# Nanobody substitutions against an RNase III domain-containing protein from Cyanophyceae

The binder covers a largely helical surface on an RNase III domain-containing protein from Cyanophyceae. The site takes in two neighbouring helices, the loop between them and the region near the C-terminus, and it mixes nonpolar side chains with charged ones. The binder is a 126-residue nanobody (VHH).

Target sequence: MTLEEHLGYFFFDKQLLRQALTTPAYALEQQQQGQTCADQQSYALLGAALFTTVLSELLIRMGYDTQESITEARKPLETEATLAKIAEDIGVSYVMKLDTTAKQNRDPNSALLAATLTALVGAIYFDGGFRETREVIRRLYRAAFPEDL

Starting nanobody: DVQLVESGGGLVQAGGSLRLSCAASGFTISKYLMYWGRQAPGKGREWVSGIYPGFDATAYASSVKGRFTISRDNAKNTLYLQMNNLKPEDTALYYCVKASGRKEGSREPFERVKYWGQGTQVTVSS

Folding the sequences together gives this model.
């Protein structure tokens, strides 16, 4: 399955998808070769806020009703390890744009996987709006929130 | 019929340990978000620790992190709370909860979608 098939979202503007997949180190290599290349970082900032928003909604729907309980229950779902596992399960590692050193290692680290997944979520928001982004996030976390939601 | 029966409470000295059990019937514990709550005398209910059905994810209130461990045994359909280095502040009635979500658009009160047991008393003497 393609990355878009795994996400359940197909980009209208594929340039947003390409930017979400572009690691900072890759973009730096392109810039050092005289090319303009935007990276994933701004999308990852937005995507992190979208994860927090949607996961908080899901926990509230599960009956969590205090600031501490929602915050603490959300944290393990937002760890680098959890995000990297989701990213690996949907094949992000096969389509990331990696710098020369990272390509030679054949294993992008968990931080790059997590950041790229987070940037994809930010890019989906720009391309398709909040409703589409919310549904993608719900799909990514279905194992933690069973279908009776 | 969903039932949750807590056990394993008792009197323990500060610094001691207890393991609470929550035997579940009427549903498969591993398919749901489960958590422990507690209620100290004269105080409101406090969420303590939760376990997700996926991602091997567990969560803890800041007051118990590093001391308490939530786990489950799917074969016995039982939730556990291992409580170490107990403090007098941990004295409470401990109860487990099956968290059931309110579907988008539902008007059902959240209280109707939660199930909990009667609880087991934990008393920590100084």
């Amino acid at each position: 399955m393609t990355l878009e098939e795994h996400l359940g979202y197909f980009f209208f503007d594929k340039q947003l998808l390409r930017q979400a997949l572009t690691t900072p180190a890759y973009a730096l290599e392109q810039q050092q070769q005289g090319q303009t290349c935007a990276d994933q970082q701004s999308y990852a900032l937005l995507g992190a806020a979208l994860f927090t928003t949607v996961l908080s909604e899901l926990l509230i729907r599960m009956g969590y009703d205090t600031q501490e309980s929602i915050t603490e229950a959300r944290k393990p779902l937002e760890t680098e390890a959890t995000l990297a596992k989701i990213a690996e399960d949907i094949g992000v590692s096969y389509v990331m744009k990696l710098d020369t050193t990272a390509k030679q290692n054949r294993d992008p680290n968990s931080a790059l996987l997590a950041a790229t997944l987070t940037a994809l979520v930010g890019a989906i928001y720009f391309d398709g709006g909040f409703r589409e982004t919310r549904e993608v996030i719900r799909r990514l976390y279905r194992a933690a929130f069973p279908e009776d939601l | 019929d969903v039932q949750l029966v807590e056990s394993g409470g008792g009197l323990v000295q500060a610094g001691g340990s207890l393991r609470l059990s929550c035997a579940a019937s009427g549903f498969t514990i591993s398919k749901y978000l489960m958590y422990w709550g507690r209620q100290a005398p004269g105080k409101g209910r406090e969420w303590v620790s939760g376990i997700y059905p996926g991602f091997d994810a567990t969560a803890y209130a800041s007051s118990v992190k590093g001391r308490f461990t939530i786990s489950r045994d799917n074969a016995k359909n039982t939730l556990y709370l291992q409580m170490n280095n107990l403090k007098p502040e941990d004295t409470a009635l401990y109860y487990c909860v099956k968290a059931s979500g309110r579907k988008e658009g539902s008007r059902e009160p959240f209280e109707r979608v939660k199930y909990w047991g009667q609880g087991t008393q934990v008393t920590v003497s100084s």

Residues are numbered sequentially along each chain, with no antibody numbering scheme. All structures here, and all verdicts on whether a substitution helps, hurts or leaves binding unchanged, come from computation and not from measurement.

At the start, the nanobody's CDR1 lies on target M62 and Y64, its CDR2 reaches target L59, L77, T82, I86 and the stretch around A144, and its CDR3 runs past target R61 and G63. Framework residues meet the helix carrying target E68 and E72. Substitutions always refer to the nanobody, and each mutant is made from the running best and compared with it.

Mutant 1 combines G54A in CDR2 with R112N in CDR3. G54 forms a backbone-to-backbone hydrogen bond with target A143, while R112 has no steady contact. The mutant is expected to be a stronger binder than the starting design and becomes the running best. A54 packs against target A143 and A144 in place of the hydrogen bond, and N112 just grazes target G63. A methyl group plausibly suits this small nonpolar patch, but the gain cannot be assigned to either substitution alone.

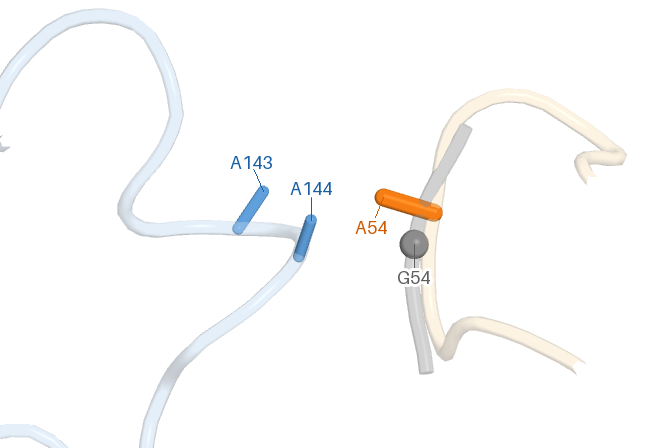
G54A beside target A143 and A144, with the old side chain in gray, the new one in orange and target residues in blue. Dashes in these pictures mark polar contacts in a single prediction; the text counts only contacts that most of the models share.

Mutant 2 carries L33P in CDR1 and A99L in CDR3. L33 rests on target M62 and Y64, and A99 on M62. The pair is expected to bind about as well as the running best, so it is not kept. P33 holds on to M62 and trades Y64 for target P146, while the longer L99 reaches both M62 and Y64. Cover of Y64 passes from one loop to the other, which may be why little changes overall.

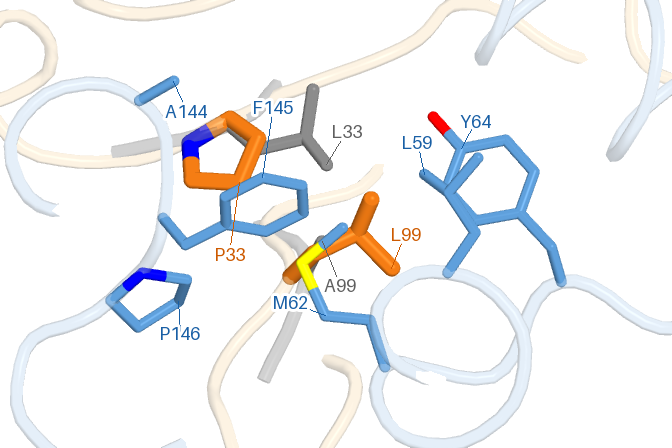
L33P and A99L with target L59, M62, Y64, A144, F145 and P146.

Mutant 3 takes L33P and A99L again and adds Y32S in CDR1 and Y52F in CDR2. Y32 lies against target E147. Y52 packs on target L59, A73, L77 and F145 and hydrogen-bonds to the A73 backbone. A stronger binder is expected, and all four substitutions pass into the running best. S32 has no steady partner, and P33 and L99 sit as in mutant 2. F52 gives up the hydrogen bond and lies among target L59, M62, A73, L77 and A144, a nonpolar pocket that should suit a plain aromatic ring. Comparison with mutant 2 points to Y32S, Y52F or both, possibly helped by the other two.

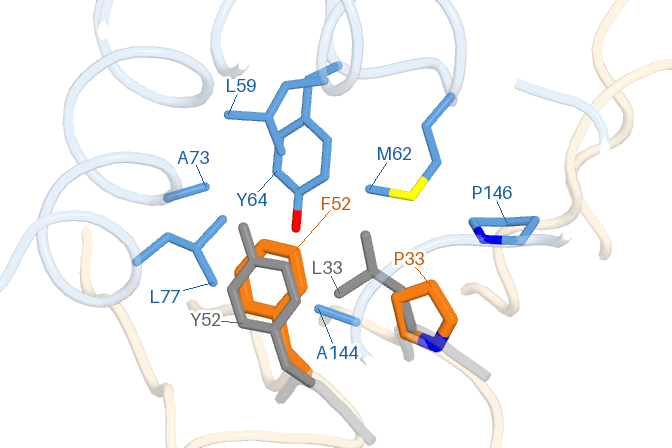
Y52F and L33P with target L59, M62, Y64, A73, L77, A144 and P146.

Mutant 4 pairs Y35P in CDR1 with F52Y. Y35 packs against target Y64, and F52 occupies the pocket just described. This mutant is expected to be a weaker binder and is set aside. P35 makes no steady contact. Y52 regains the hydrogen bond to the target A73 backbone and keeps L77 and A144, but no longer packs on L59 or M62. Both positions lose nonpolar contact, and proline may also disturb the strand it sits in, so either substitution could be responsible.

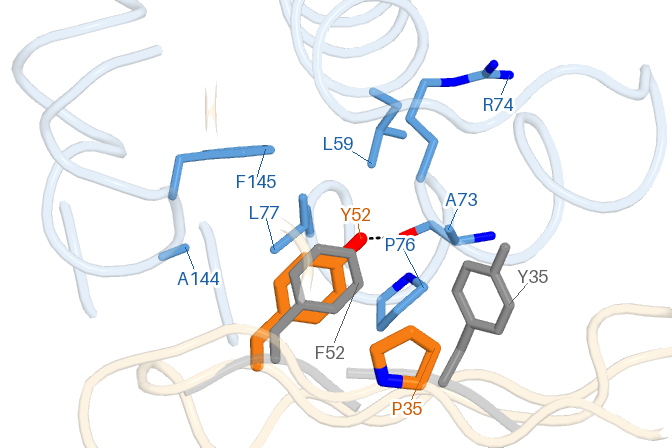
F52Y and Y35P with target L59, A73, R74, P76, L77, A144 and F145.

Mutant 5 is E108R alone, a charge reversal at a CDR3 position with no steady target contact. It is expected to be a stronger binder and takes over as the running best. R108 has no steady contact either, but nanobody R102 gains a hydrogen bond to the backbone of target D148. The contacts at 108 do not explain the gain, which may come indirectly from the shape or overall charge of the loop.

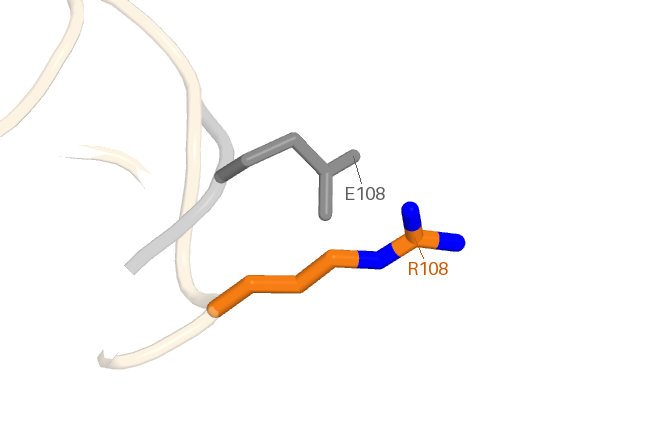
E108R, with the old binder laid onto the new pose and no target residue close enough to be drawn.

Mutant 6 makes F52Y on its own. In the running best, F52 touches target L59, A73, L77, A144 and F145. With tyrosine there, the nanobody is expected to be a weaker binder, and F52 stays. Y52 hydrogen-bonds to the target A73 backbone and keeps most of the packing, but loses F145. The bond from nanobody R102 to target D148 also goes. The hydrogen bond at 52 probably does not repay the cost of burying a hydroxyl in a nonpolar pocket. This supports a part for Y52F in the gain of mutant 3.

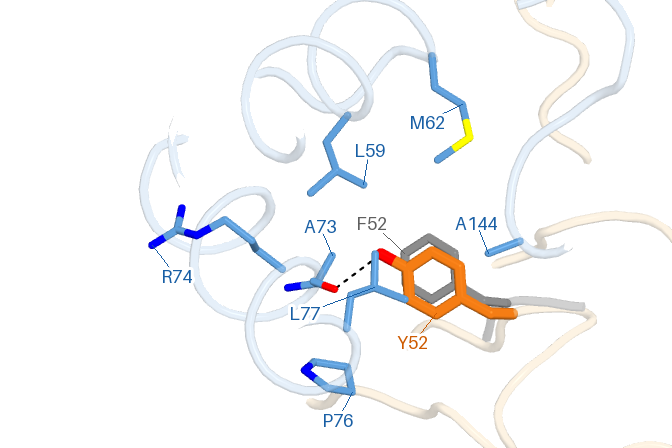
F52Y with target L59, M62, A73, R74, P76, L77 and A144.

Mutant 7 introduces P33A and F52K. P33 contacts target M62 and P146, and F52 sits in its pocket. The result is expected to be a much weaker binder, and neither substitution is kept. The complex cannot be modelled with confidence, so there are no new contacts to read. A charged lysine among nonpolar side chains is the likelier cause, although P33A is not tested separately.

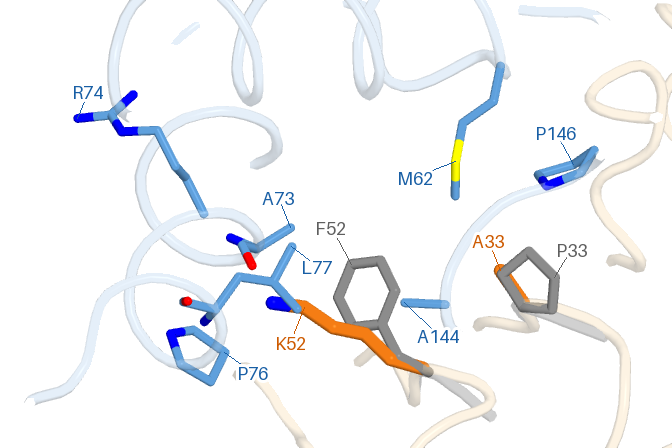
F52K and P33A, laid onto the earlier design's pose, with target M62, A73, R74, P76, L77, A144 and P146.

Mutant 8 has the single CDR2 substitution A59K, where the alanine lies against target E72. It is expected to be a far weaker binder and is dropped. No reliable binding mode emerges. A lysine next to a glutamate might seem attractive, but nanobody K65 already pairs with E72, and target K75 is close by. Most likely there is too little room against this helix for a long side chain, and the extra positive charge may add to the cost.

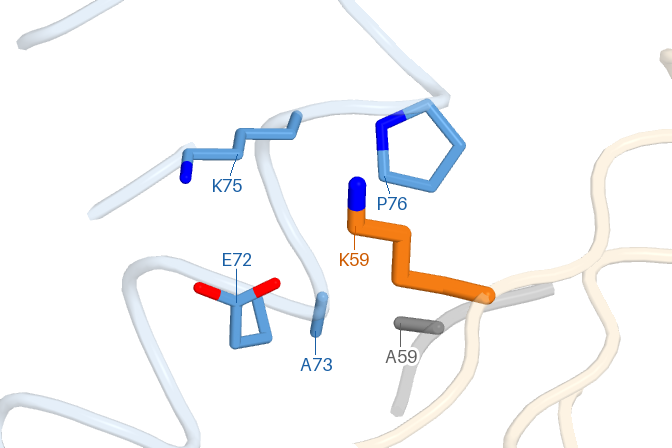
A59K with target E72, A73, K75 and P76.

Mutant 9 is A57M, also in CDR2, where A57 rests on target P76. Methionine is expected to make a much weaker binder, so the running best is unchanged. M57 reaches target L77 as well as P76. However, nanobody F55 loses target T82, Y141 and A144 and picks up K85. The larger side chain appears to push F55 out of its seat, so a contact gained at one position costs more at its neighbour.

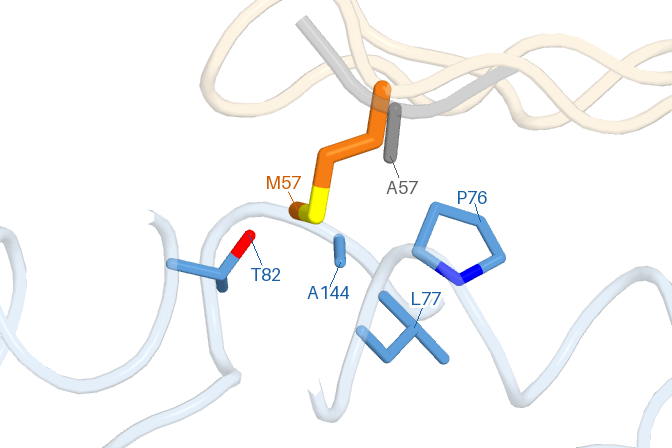
A57M with target P76, L77, T82 and A144.

Mutant 10 combines L99P with three reversions, S32Y, R108E and N112R. L99 covers target M62, G63 and Y64, N112 touches M62, and S32 and R108 have no steady partners. A far weaker binder is expected, and the mutant is discarded. P99 keeps only M62, R112 merely brushes target R61, Y32 meets target P146, and E108 stays clear of the target. The bond from nanobody R102 to target D148 is lost. Thinner packing around M62 and the undoing of the favourable E108R probably both count, but their shares are unknown.

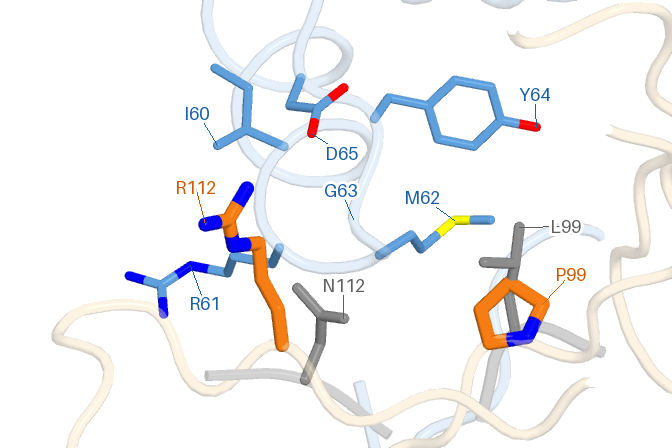
N112R and L99P with target I60, R61, M62, G63, Y64 and D65.

Mutant 11 makes two conservative substitutions, F55Y and L99V. F55 packs on target T82, I86, Y141 and A144, and L99 spans target M62 to Y64. The mutant is expected to be a much weaker binder and goes no further. Y55 hydrogen-bonds to the backbone of target L140 and touches K85, but leaves Y141. The shorter V99 reaches only M62. Nanobody E104 gains salt bridges to target R134 and R138, though it also comes near E135. The new polar contacts apparently do not make up for the lost packing, and either substitution may be the main cause.

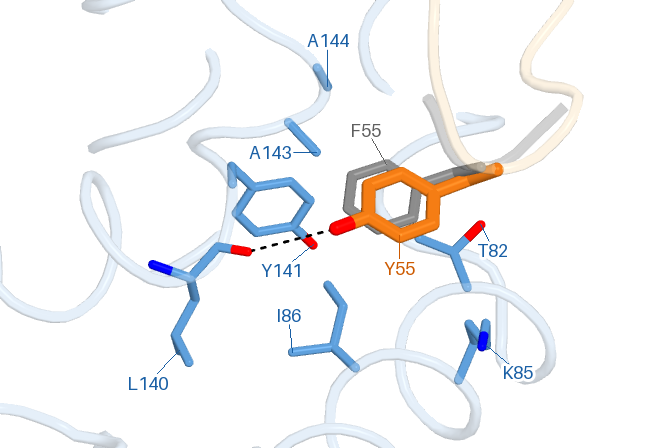
F55Y with target T82, K85, I86, L140, Y141, A143 and A144.

Mutant 12 brings together F52D and A57I. F52 fills the pocket by target L59 and L77, and A57 contacts target P76. This pair is expected to give a far weaker binder and is not carried forward. Its placement on the target is too uncertain to yield contacts. Aspartate would put a charge in the nonpolar pocket, and isoleucine would add bulk where methionine fared poorly, so either could suffice.

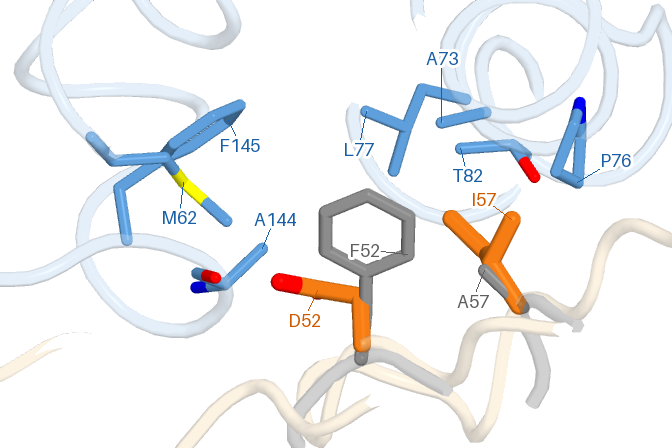
F52D and A57I, laid onto the earlier design's pose, with target M62, A73, P76, L77, T82, A144 and F145.

Mutant 13 carries P53R and F55V in CDR2, with R107L and N112L in CDR3. P53 packs on target A144, and F55 on the patch around target I86 and Y141. The backbone of R107 hydrogen-bonds to target R61, and N112 touches target M62. The mutant is expected to be a much weaker binder, and the running best stands. No trustworthy complex is obtained. Losing the F55 ring and replacing a compact proline with a long, charged arginine are plausible causes, but the four substitutions cannot be separated.

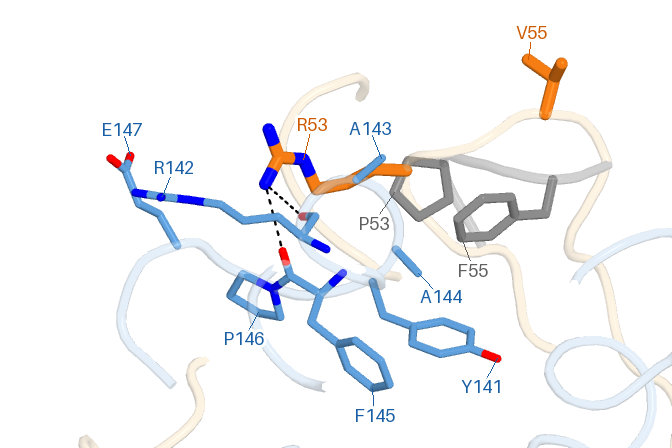
P53R and F55V with target Y141, R142, A143, A144, F145, P146 and E147.

Mutant 14 is A57G, which removes the methyl group that lies on target P76. It is expected to be a weaker binder, by a smaller margin than A57M, and A57 is retained. G57 hardly reaches P76, and the bond from nanobody R102 to target D148 is absent. Glycine probably leaves a gap and loosens the loop. Together with mutant 9, this suggests a space about the size of alanine.

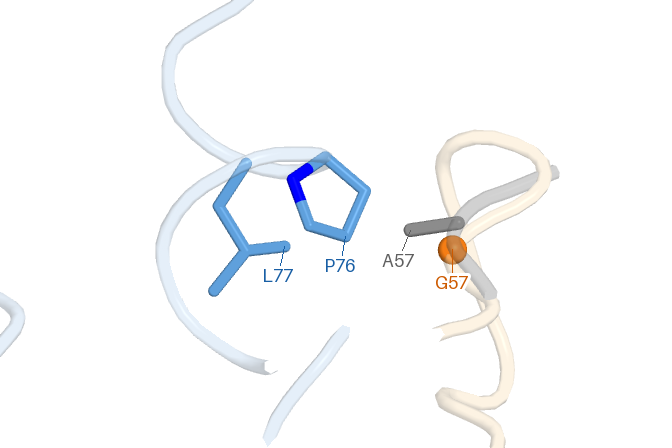
A57G with target P76 and L77.

Mutant 15 combines A57S and A59L in CDR2 with L99F and S100Q in CDR3. A57 touches target P76, A59 touches target E72, L99 covers target M62 to Y64, and S100 skims target P146. Here a far weaker binder is expected, and none of the four is adopted. The model offers no dependable arrangement of the two proteins. Crowding at nanobody position 59 would agree with mutant 8, but the polar serine at 57 or the added bulk in CDR3 could also contribute.

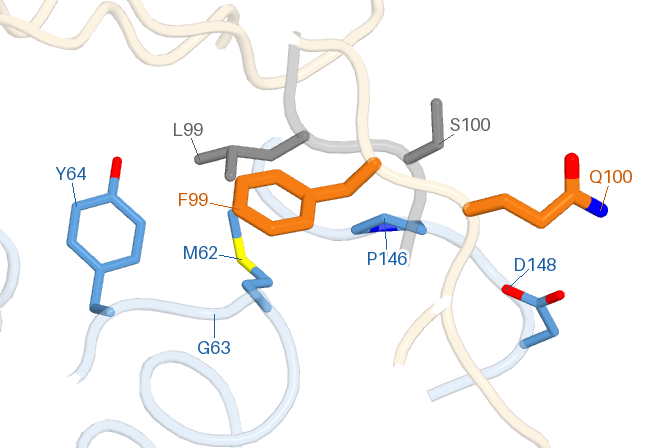
L99F and S100Q with target M62, G63, Y64, P146 and D148.

The best design overall is mutant 5, which differs from the start by Y32S, L33P, Y52F, G54A, A99L, E108R and R112N. It is expected to be a much stronger binder than the starting nanobody, and its interface is modelled with confidence.

Final nanobody: DVQLVESGGGLVQAGGSLRLSCAASGFTISKSPMYWGRQAPGKGREWVSGIFPAFDATAYASSVKGRFTISRDNAKNTLYLQMNNLKPEDTALYYCVKLSGRKEGSRRPFENVKYWGQGTQVTVSS

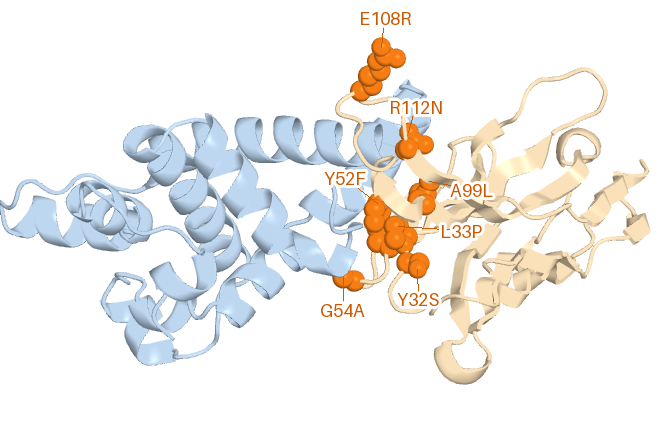
The whole final complex, with the target in pale blue, the binder in pale orange and the side chains that differ from the start as orange spheres.

Against this target, the predictions favour a close-fitting, nonpolar CDR2. Position 52 does best with phenylalanine in the pocket formed by target L59, A73, L77, A144 and F145. F55 covers target T82, I86, Y141 and A144, although it is only ever replaced alongside other substitutions. Compact side chains surround these rings: P53 and A54 by target A144, A57 on target P76, and A59 against target E72.

A second nonpolar patch, target M62 to Y64, is covered by nanobody P33, Y35, L99 and N112, with framework W47 alongside. Leucine at 99 spans it where valine and proline fall short, though the evidence comes from combined substitutions. At the rim, the favoured design keeps polar links from nanobody S62 to target E68, K65 to target E72, R102 to target D148, R107 to target R61 and K114 to target G63. Arginine is preferred to glutamate at 108, despite having no steady contact.

The predictions argue against a hydroxyl or a charge at 52, against methionine or glycine at 57, and against a long side chain such as lysine at 59. On this surface they favour keeping the nonpolar packing intact over trading it for an extra hydrogen bond or salt bridge.